# A nanobody against a Nif11 domain, edit by edit

A methionine on a target helix lay at the heart of this site, with a histidine one turn before it and an arginine one turn after. The target was a Nif11 domain-containing protein from Synechococcales, possibly just one domain of it, and the binder was a 118-residue nanobody. All structures and binding outcomes here were computed, not measured.

Target sequence: MDNHSQGNEDNLLIDRIHALSMALRSSPNLASMVRSSTNPQQIVDIAQSLNIEISIQLLRKFSSQLSAPYWPWENQNSEMRRKFFED

Starting nanobody: QVQLQESGGGLVQPGGSLRLSCIASGRTSSIKVMGWFRQVPGKERTFVSGISWSHGNTYYVNSVKGRFTISRDRAKNTVYLQMNSLKPEDTAVYYCAAILSIGEPPYWGQGTQVTVSS

Predicted starting complex, target first:
Amino acid sequence: MDNHSQGNEDNLLIDRIHALSMALRSSPNLASMVRSSTNPQQIVDIAQSLNIEISIQLLRKFSSQLSAPYWPWENQNSEMRRKFFED
Amino acid sequence: QVQLQESGGGLVQPGGSLRLSCIASGRTSSIKVMGWFRQVPGKERTFVSGISWSHGNTYYVNSVKGRFTISRDRAKNTVYLQMNSLKPEDTAVYYCAAILSIGEPPYWGQGTQVTVSS
Repeated sequence: MDNHSQGNEDNLLIDRIHALSMALRSSPNLASMVRSSTNPQQIVDIAQSLNIEISIQLLRKFSSQLSAPYWPWENQNSEMRRKFFED
Repeated sequence: QVQLQESGGGLVQPGGSLRLSCIASGRTSSIKVMGWFRQVPGKERTFVSGISWSHGNTYYVNSVKGRFTISRDRAKNTVYLQMNSLKPEDTAVYYCAAILSIGEPPYWGQGTQVTVSS
């Protein structure tokens, strides 16, 4: 049972993902680094290098909306995405 | 589609200030985040600052934090970048950007030159 309040917190946090997406689309080198990532901490570190603070939990939460070709889970394959975020 | 037009660039001495503006037109009701990037010739365009359209949360790269302030006027569909305490390393072409959806590329303006030198 999920308390889905549509809270400002979710909308505020997704803005960080939007900012990261803006940066990646303007930088082929950063996009290649994201594409080559094998775990979520590597993507968090790339965002941190741009001073965009995200967490693994935030990245996972919005990952199903991240469909650009440079994301390692490509095209919303839910099993690949789930495995990418497993310990 | 959205069109973006920057203005406010120029030549300024170190320690000076400039205020950049970016006016959005077109499907502006769909804008989620607007921001500023800068590019030095021969280098990649880099993120400077961003602002969420609906909530007004701001984001800054560390090198400009405390010196640059991003703001928005939703009634005028305009984002501003107030640049204070300018340094020669701030010299670049500054681009306005807007994102309407994670799945789409950003819209870009034409760029405005900022030059900081004595």

Numbering runs sequentially along each chain, without an antibody scheme. Edited residues are always the nanobody's, and their contact partners the target's.

At the outset, the nanobody's Val33, Phe37, Ile99 and Pro106 surrounded target Met22. CDR2 lay near target Asp15, while CDR3 reached target His18, Arg25 and Leu66.

## 1. Ala97 to Ile

The predicted verdict on Ala97 to Ile was reduced binding. This alanine, at the base of CDR3, only grazed target Met22, and the variant could not be placed reliably. A branched side chain may have been too bulky there. The starting design remained the running best.

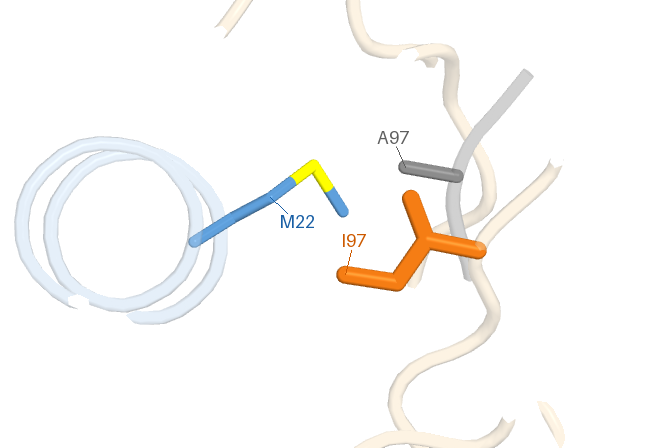
Ala97 to Ile beside target Met22, with the old side chain gray, the new one orange and target residues blue. Only one of the repeated predictions is pictured each time, with dashes for its possible hydrogen bonds; only those that persist from model to model count as bonds in the text.

## 2. Tyr59 to Leu

Tyr59 to Leu sent predicted binding down against the running best. The CDR2 tyrosine had rested against target Arg16, and with leucine no dependable complex emerged. An aromatic face probably suited the arginine better than a shorter aliphatic group.

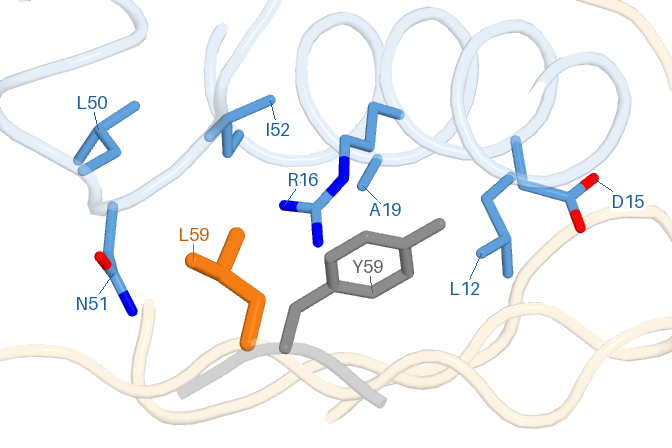
Tyr59 to Leu, with target Asp15, Arg16 and Ala19.

## 3. Ile102 to Gly and Gly103 to Tyr

Ile102 to Gly with Gly103 to Tyr was expected to weaken the complex. In CDR3, Ile102 had leaned on target Ile14, His18 and Leu66 and hydrogen-bonded to Arg25 through its backbone, while Gly103 just brushed Arg25. The variant's position was uncertain. Either lost nonpolar contact or added bulk could have been responsible.

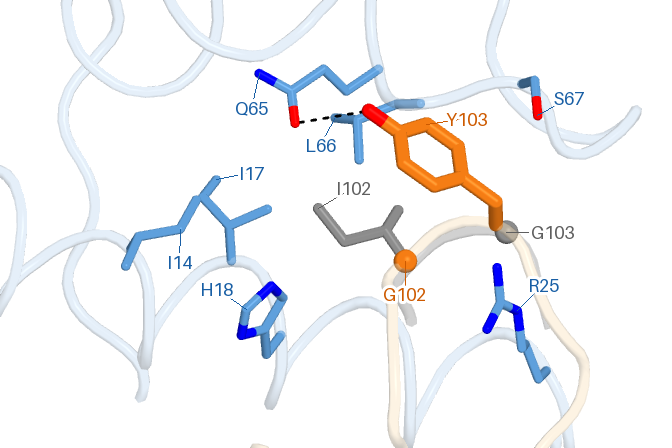
Ile102 to Gly and Gly103 to Tyr, with target His18, Arg25 and Leu66.

## 4. Gly35 to His and Ile102 to Trp

Versus the running best, Gly35 to His with Ile102 to Trp bound worse in the prediction. Gly35, in CDR1, had scarcely reached target Met22, whereas Ile102 already sat against His18 and Leu66. Both edits added rings, and no convincing arrangement resulted. Crowding at either position was plausible.

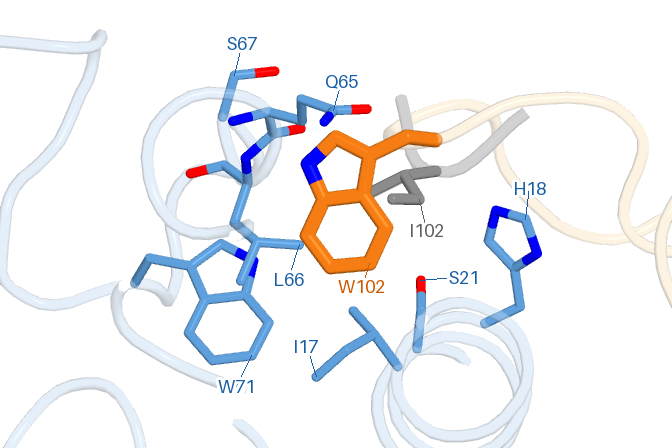
Ile102 to Trp, laid onto the earlier design's pose, with target Ile17, His18, Leu66 and Trp71.

## 5. Val33 to Ile and Ile102 to Pro

Adopting Val33 to Ile and Ile102 to Pro would have left the running best the better predicted binder. Val33, in CDR1, had contacted target His18 and Met22, and Ile102 shared that histidine. Enlarging one neighbor while shortening and stiffening the other gave no trustworthy complex, and the effects could not be separated.

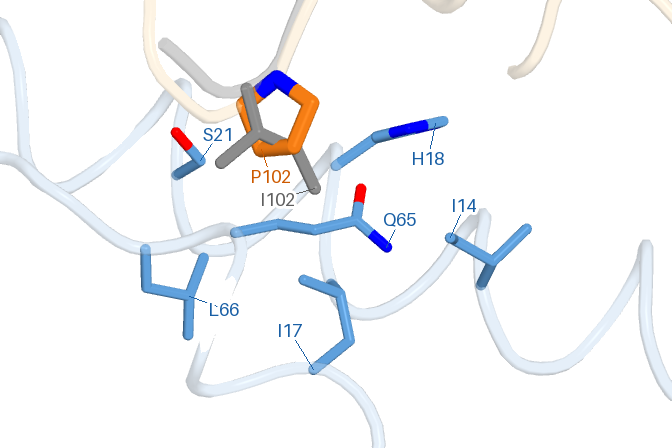
Ile102 to Pro, with target Ile14, His18 and Leu66.

## 6. Gly103 to Asn

The Gly103 to Asn variant was a stronger predicted binder and became the running best. Where glycine had offered almost nothing, asparagine settled against target Ser67, hydrogen-bonding to it and to the main chain of Gln65 and Ser67. Its own backbone bonded to Arg25. An amide both donates and accepts hydrogen bonds, which likely suited this exposed target backbone. The gain came despite Ile102 leaving target Ile14 and Glu104 losing its backbone bond to Arg25.

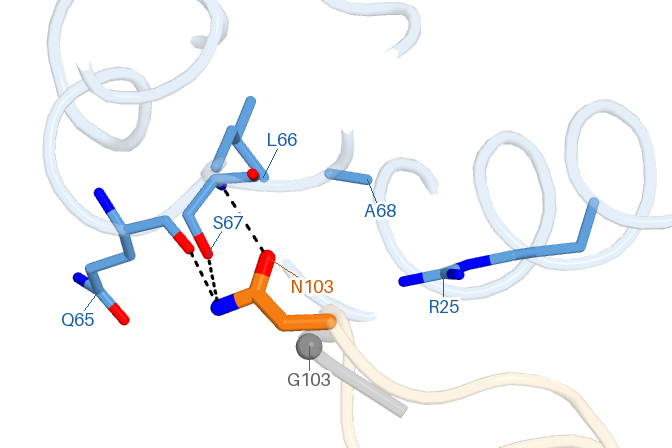
Gly103 to Asn, with target Arg25, Gln65 and Ser67.

## 7. Lys32 to Tyr and Asn103 to Asp

The computed verdict on Lys32 to Tyr with Asn103 to Asp was sharply reduced binding. Lys32, in CDR1, had lain against target His18, and Asn103 had bonded to Gln65 and Ser67. The variant found no reliable placement. Aspartate cannot donate to backbone carbonyls as an amide does, though the tyrosine may have contributed too.

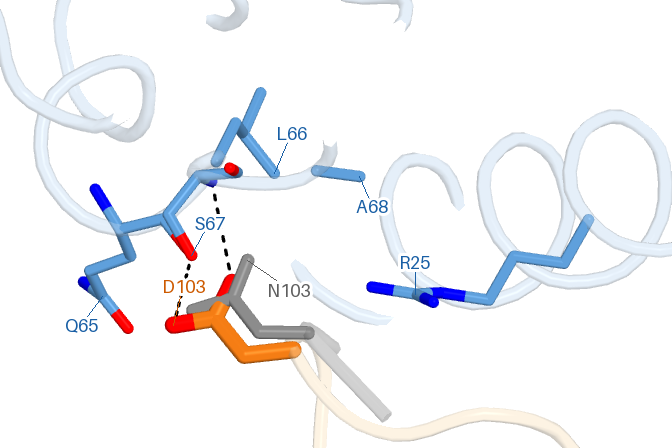
Asn103 to Asp, with target Arg25, Gln65 and Ser67.

## 8. Asn103 to Trp

Asn103 to Trp lowered predicted binding relative to the running best. The amide that had bonded to target Gln65 and Ser67 gave way to a large indole, and the binding geometry became uncertain. The position appeared to favor a compact polar group over more surface.

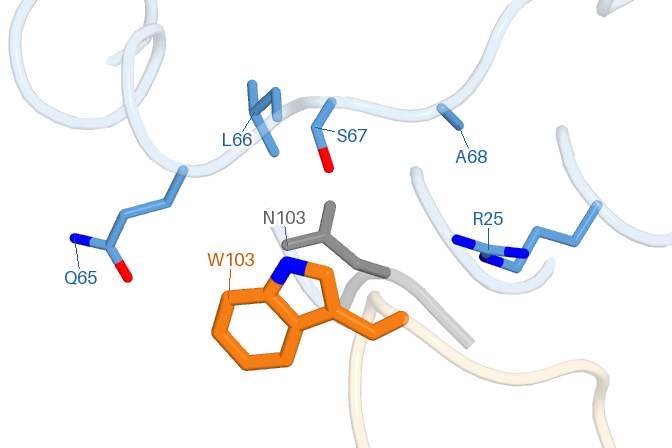
Asn103 to Trp, with target Gln65, Leu66 and Ser67.

## 9. Ile102 to Leu and Pro106 to Asn

Ile102 to Leu with Pro106 to Asn was expected to strengthen the complex greatly, and this became the running best. Leucine kept the contacts with target Ile17, His18 and Leu66 that isoleucine had by then, added Gln65, and shifted its backbone hydrogen bond from Ser21 to Arg25. Further along CDR3, proline had simply rested on Arg25, whereas asparagine contacted and hydrogen-bonded to both Arg25 and Met22, the latter through the methionine's backbone.

Elsewhere, framework Glu44 bonded to target Ser27, while Ser52 lost its bond to target Asp15 and Asn103 its bond to Arg25. Better fit and new polar contacts could both have helped, as neither edit was isolated.

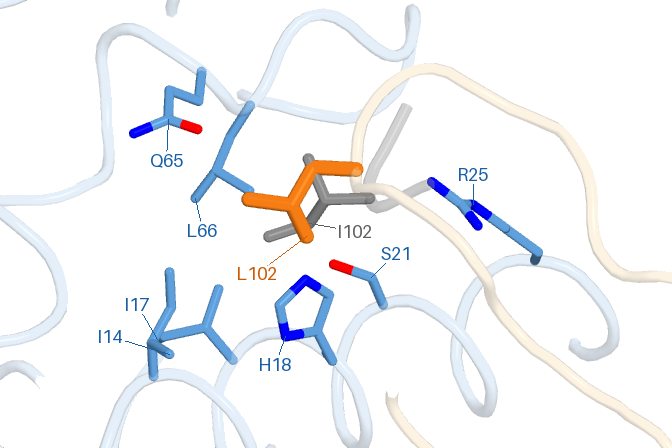
Ile102 to Leu, with target Ile17, His18, Gln65 and Leu66.

## 10. Met34 to Ala and His55 to Arg

Versus the running best, Met34 to Ala with His55 to Arg bound about equally well in the prediction and was not kept. CDR1 position 34 only skimmed target Met22 either way. In CDR2, arginine retained histidine's contact with target Leu12 but lost its hydrogen bond to Asp15, despite the complementary charge.

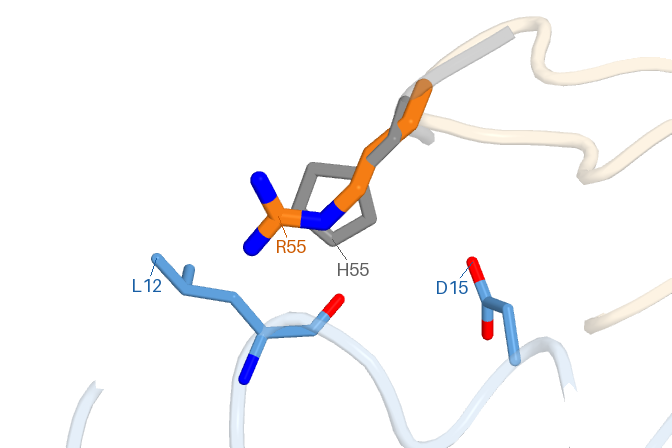
His55 to Arg, with target Leu12 and Asp15.

## 11. Met34 to Ala and Leu102 to Pro

With Met34 to Ala and Leu102 to Pro, the running best was outperformed in predicted binding, and both edits were carried forward. Ala34 remained marginal to the interface. Proline held target His18 and Leu66 but gave up Ile17, Gln65 and the backbone bond to Arg25. Ser52 regained its bond to target Asp15 and Asn103 its bond to Arg25, while Ile99 and Asn106 drew away from that arginine.

Proline may have steadied the loop, though it was not tested alone. In variant 5 it had accompanied a loss, but with a different partner edit and neither CDR3 asparagine.

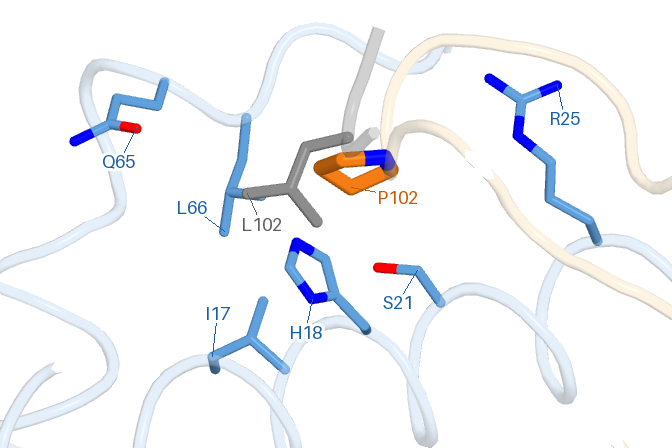
Leu102 to Pro, with target His18, Arg25 and Leu66.

## 12. Ala98 to Val and Pro105 to Ile

The variant with Ala98 to Val and Pro105 to Ile was essentially no different from the running best in predicted binding. Before and after, these CDR3 positions made only glancing contact with target Met22 and Arg25, respectively. Asn106 returned to Arg25 without evident benefit, and the edits were dropped.

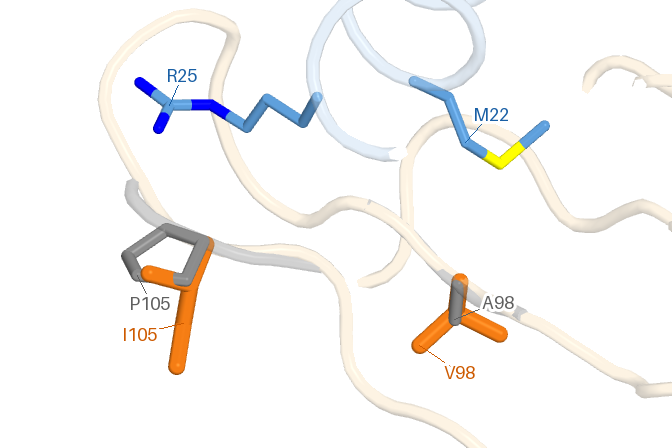
Ala98 to Val and Pro105 to Ile, with target Met22 and Arg25.

## 13. Asn106 to Asp

The predicted verdict on Asn106 to Asp was greatly reduced binding. Asparagine had nestled against target Met22 and bonded to its backbone, while aspartate yielded no credible complex, even with Arg25 nearby. It probably replaced a donor with a negative charge facing a carbonyl. Proline, also no donor but uncharged, had been tolerated earlier.

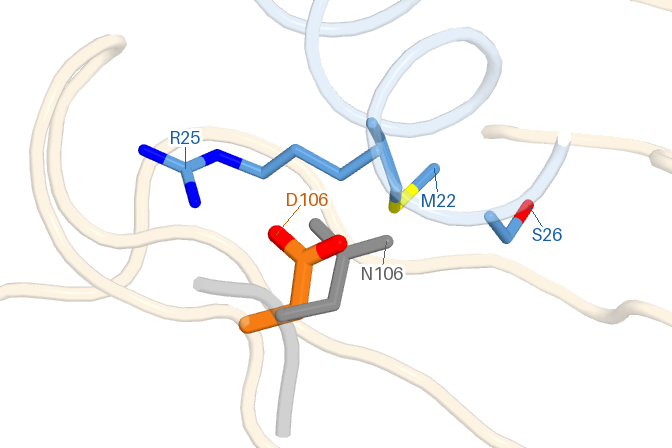
Asn106 to Asp, with target Met22, Arg25 and Ser26.

## 14. His55 to Arg and Asn57 to Ser

His55 to Arg with Asn57 to Ser left predicted binding flat, so the running best stood. Arginine kept target Leu12 but lost Asn11, and serine gave up asparagine's faint contact with Leu12. This edge of CDR2 seemed permissive.

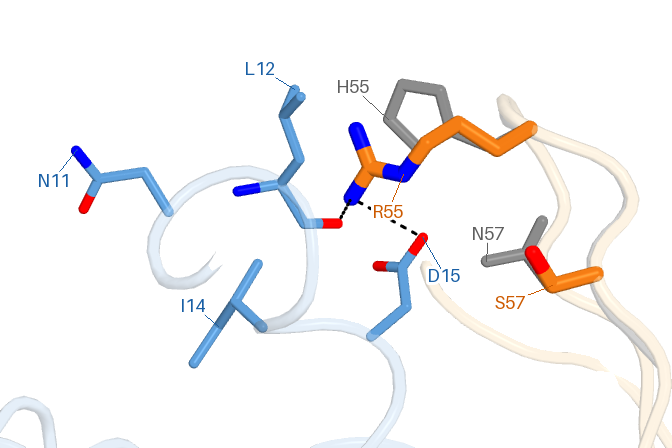
His55 to Arg and Asn57 to Ser, with target Asn11, Leu12 and Asp15.

## 15. Val33 to Ile

Val33 to Ile was expected to leave the complex about as strong, and was not retained. Isoleucine added target Asp15 to valine's contacts with His18, Ala19 and Met22. Framework Phe47 reached Met22, but Ile99 lost His18, so the changes may have offset one another.

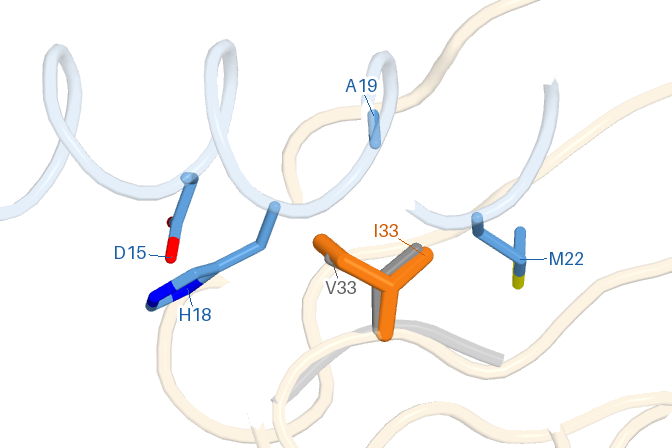
Val33 to Ile, with target Asp15, His18, Ala19 and Met22.

## 16. Glu104 to Asp

Versus the running best, Glu104 to Asp was modelled as binding about equally well, and was set aside. Both CDR3 residues bonded to target Arg25 through their backbone, which probably explained why side-chain length mattered little.

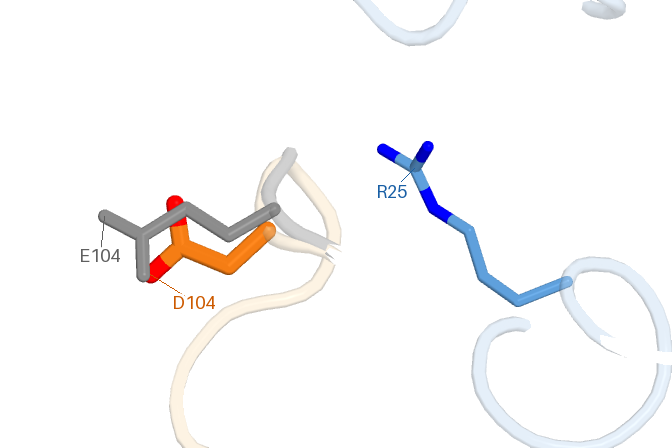
Glu104 to Asp beside target Arg25.

## 17. Ser52 to Arg and Pro102 to Asp

Had Ser52 to Arg and Pro102 to Asp gone ahead, the running best would have been by far the better predicted binder. Serine in CDR2 had hydrogen-bonded to target Asp15, and proline had rested against His18 and Leu66. The variant could not be positioned reliably. Arginine may have been too long, or aspartate ill-suited beside leucine.

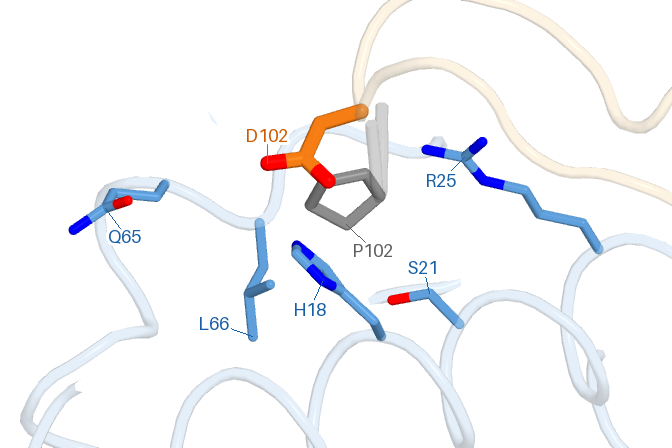
Pro102 to Asp, with target His18, Arg25 and Leu66.

## The best design and what the target wants

Variant 11 was best overall, with a confidently modelled interface and far better predicted binding than the start. Its net edits were Met34 to Ala, Ile102 to Pro, Gly103 to Asn and Pro106 to Asn.

Final nanobody: QVQLQESGGGLVQPGGSLRLSCIASGRTSSIKVAGWFRQVPGKERTFVSGISWSHGNTYYVNSVKGRFTISRDRAKNTVYLQMNSLKPEDTAVYYCAAILSPNEPNYWGQGTQVTVSS

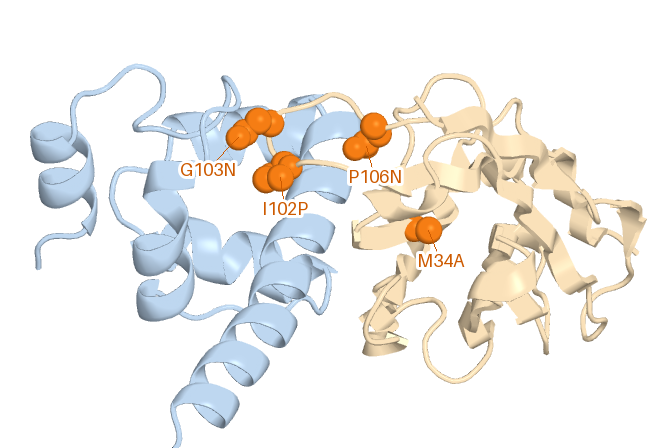
The whole final complex, with the target pale blue, the nanobody pale orange and side chains that differ from the start as orange spheres.

The predictions favored a nonpolar cover over target His18 and Met22, supplied by the nanobody's Val33, Phe37 and Ile99, with proline or a medium aliphatic residue at 102 reaching target Leu66. Beside it they favored neutral amides: Asn103 for the backbone of target Gln65 and Ser67, and Asn106 for that of Met22. Target Arg25 was held through the CDR3 backbone.

Around this core, the predictions favored keeping Tyr59 against target Arg16, and the best design retained a small hydroxyl, Ser52, at target Asp15. Framework Glu44 and Asn62 bonded to target Ser27 and Asn51, though neither was varied. Nanobody positions 34, 55, 57, 98, 104 and 105 tolerated the replacements tried.

The predictions argued most clearly against aspartate at 106, tryptophan at 103, isoleucine at 97 and leucine at 59. Less certainly, since the edits came in pairs, they disfavored aspartate at 102 or 103, glycine or tryptophan at 102, and bulky residues at 35 or 52.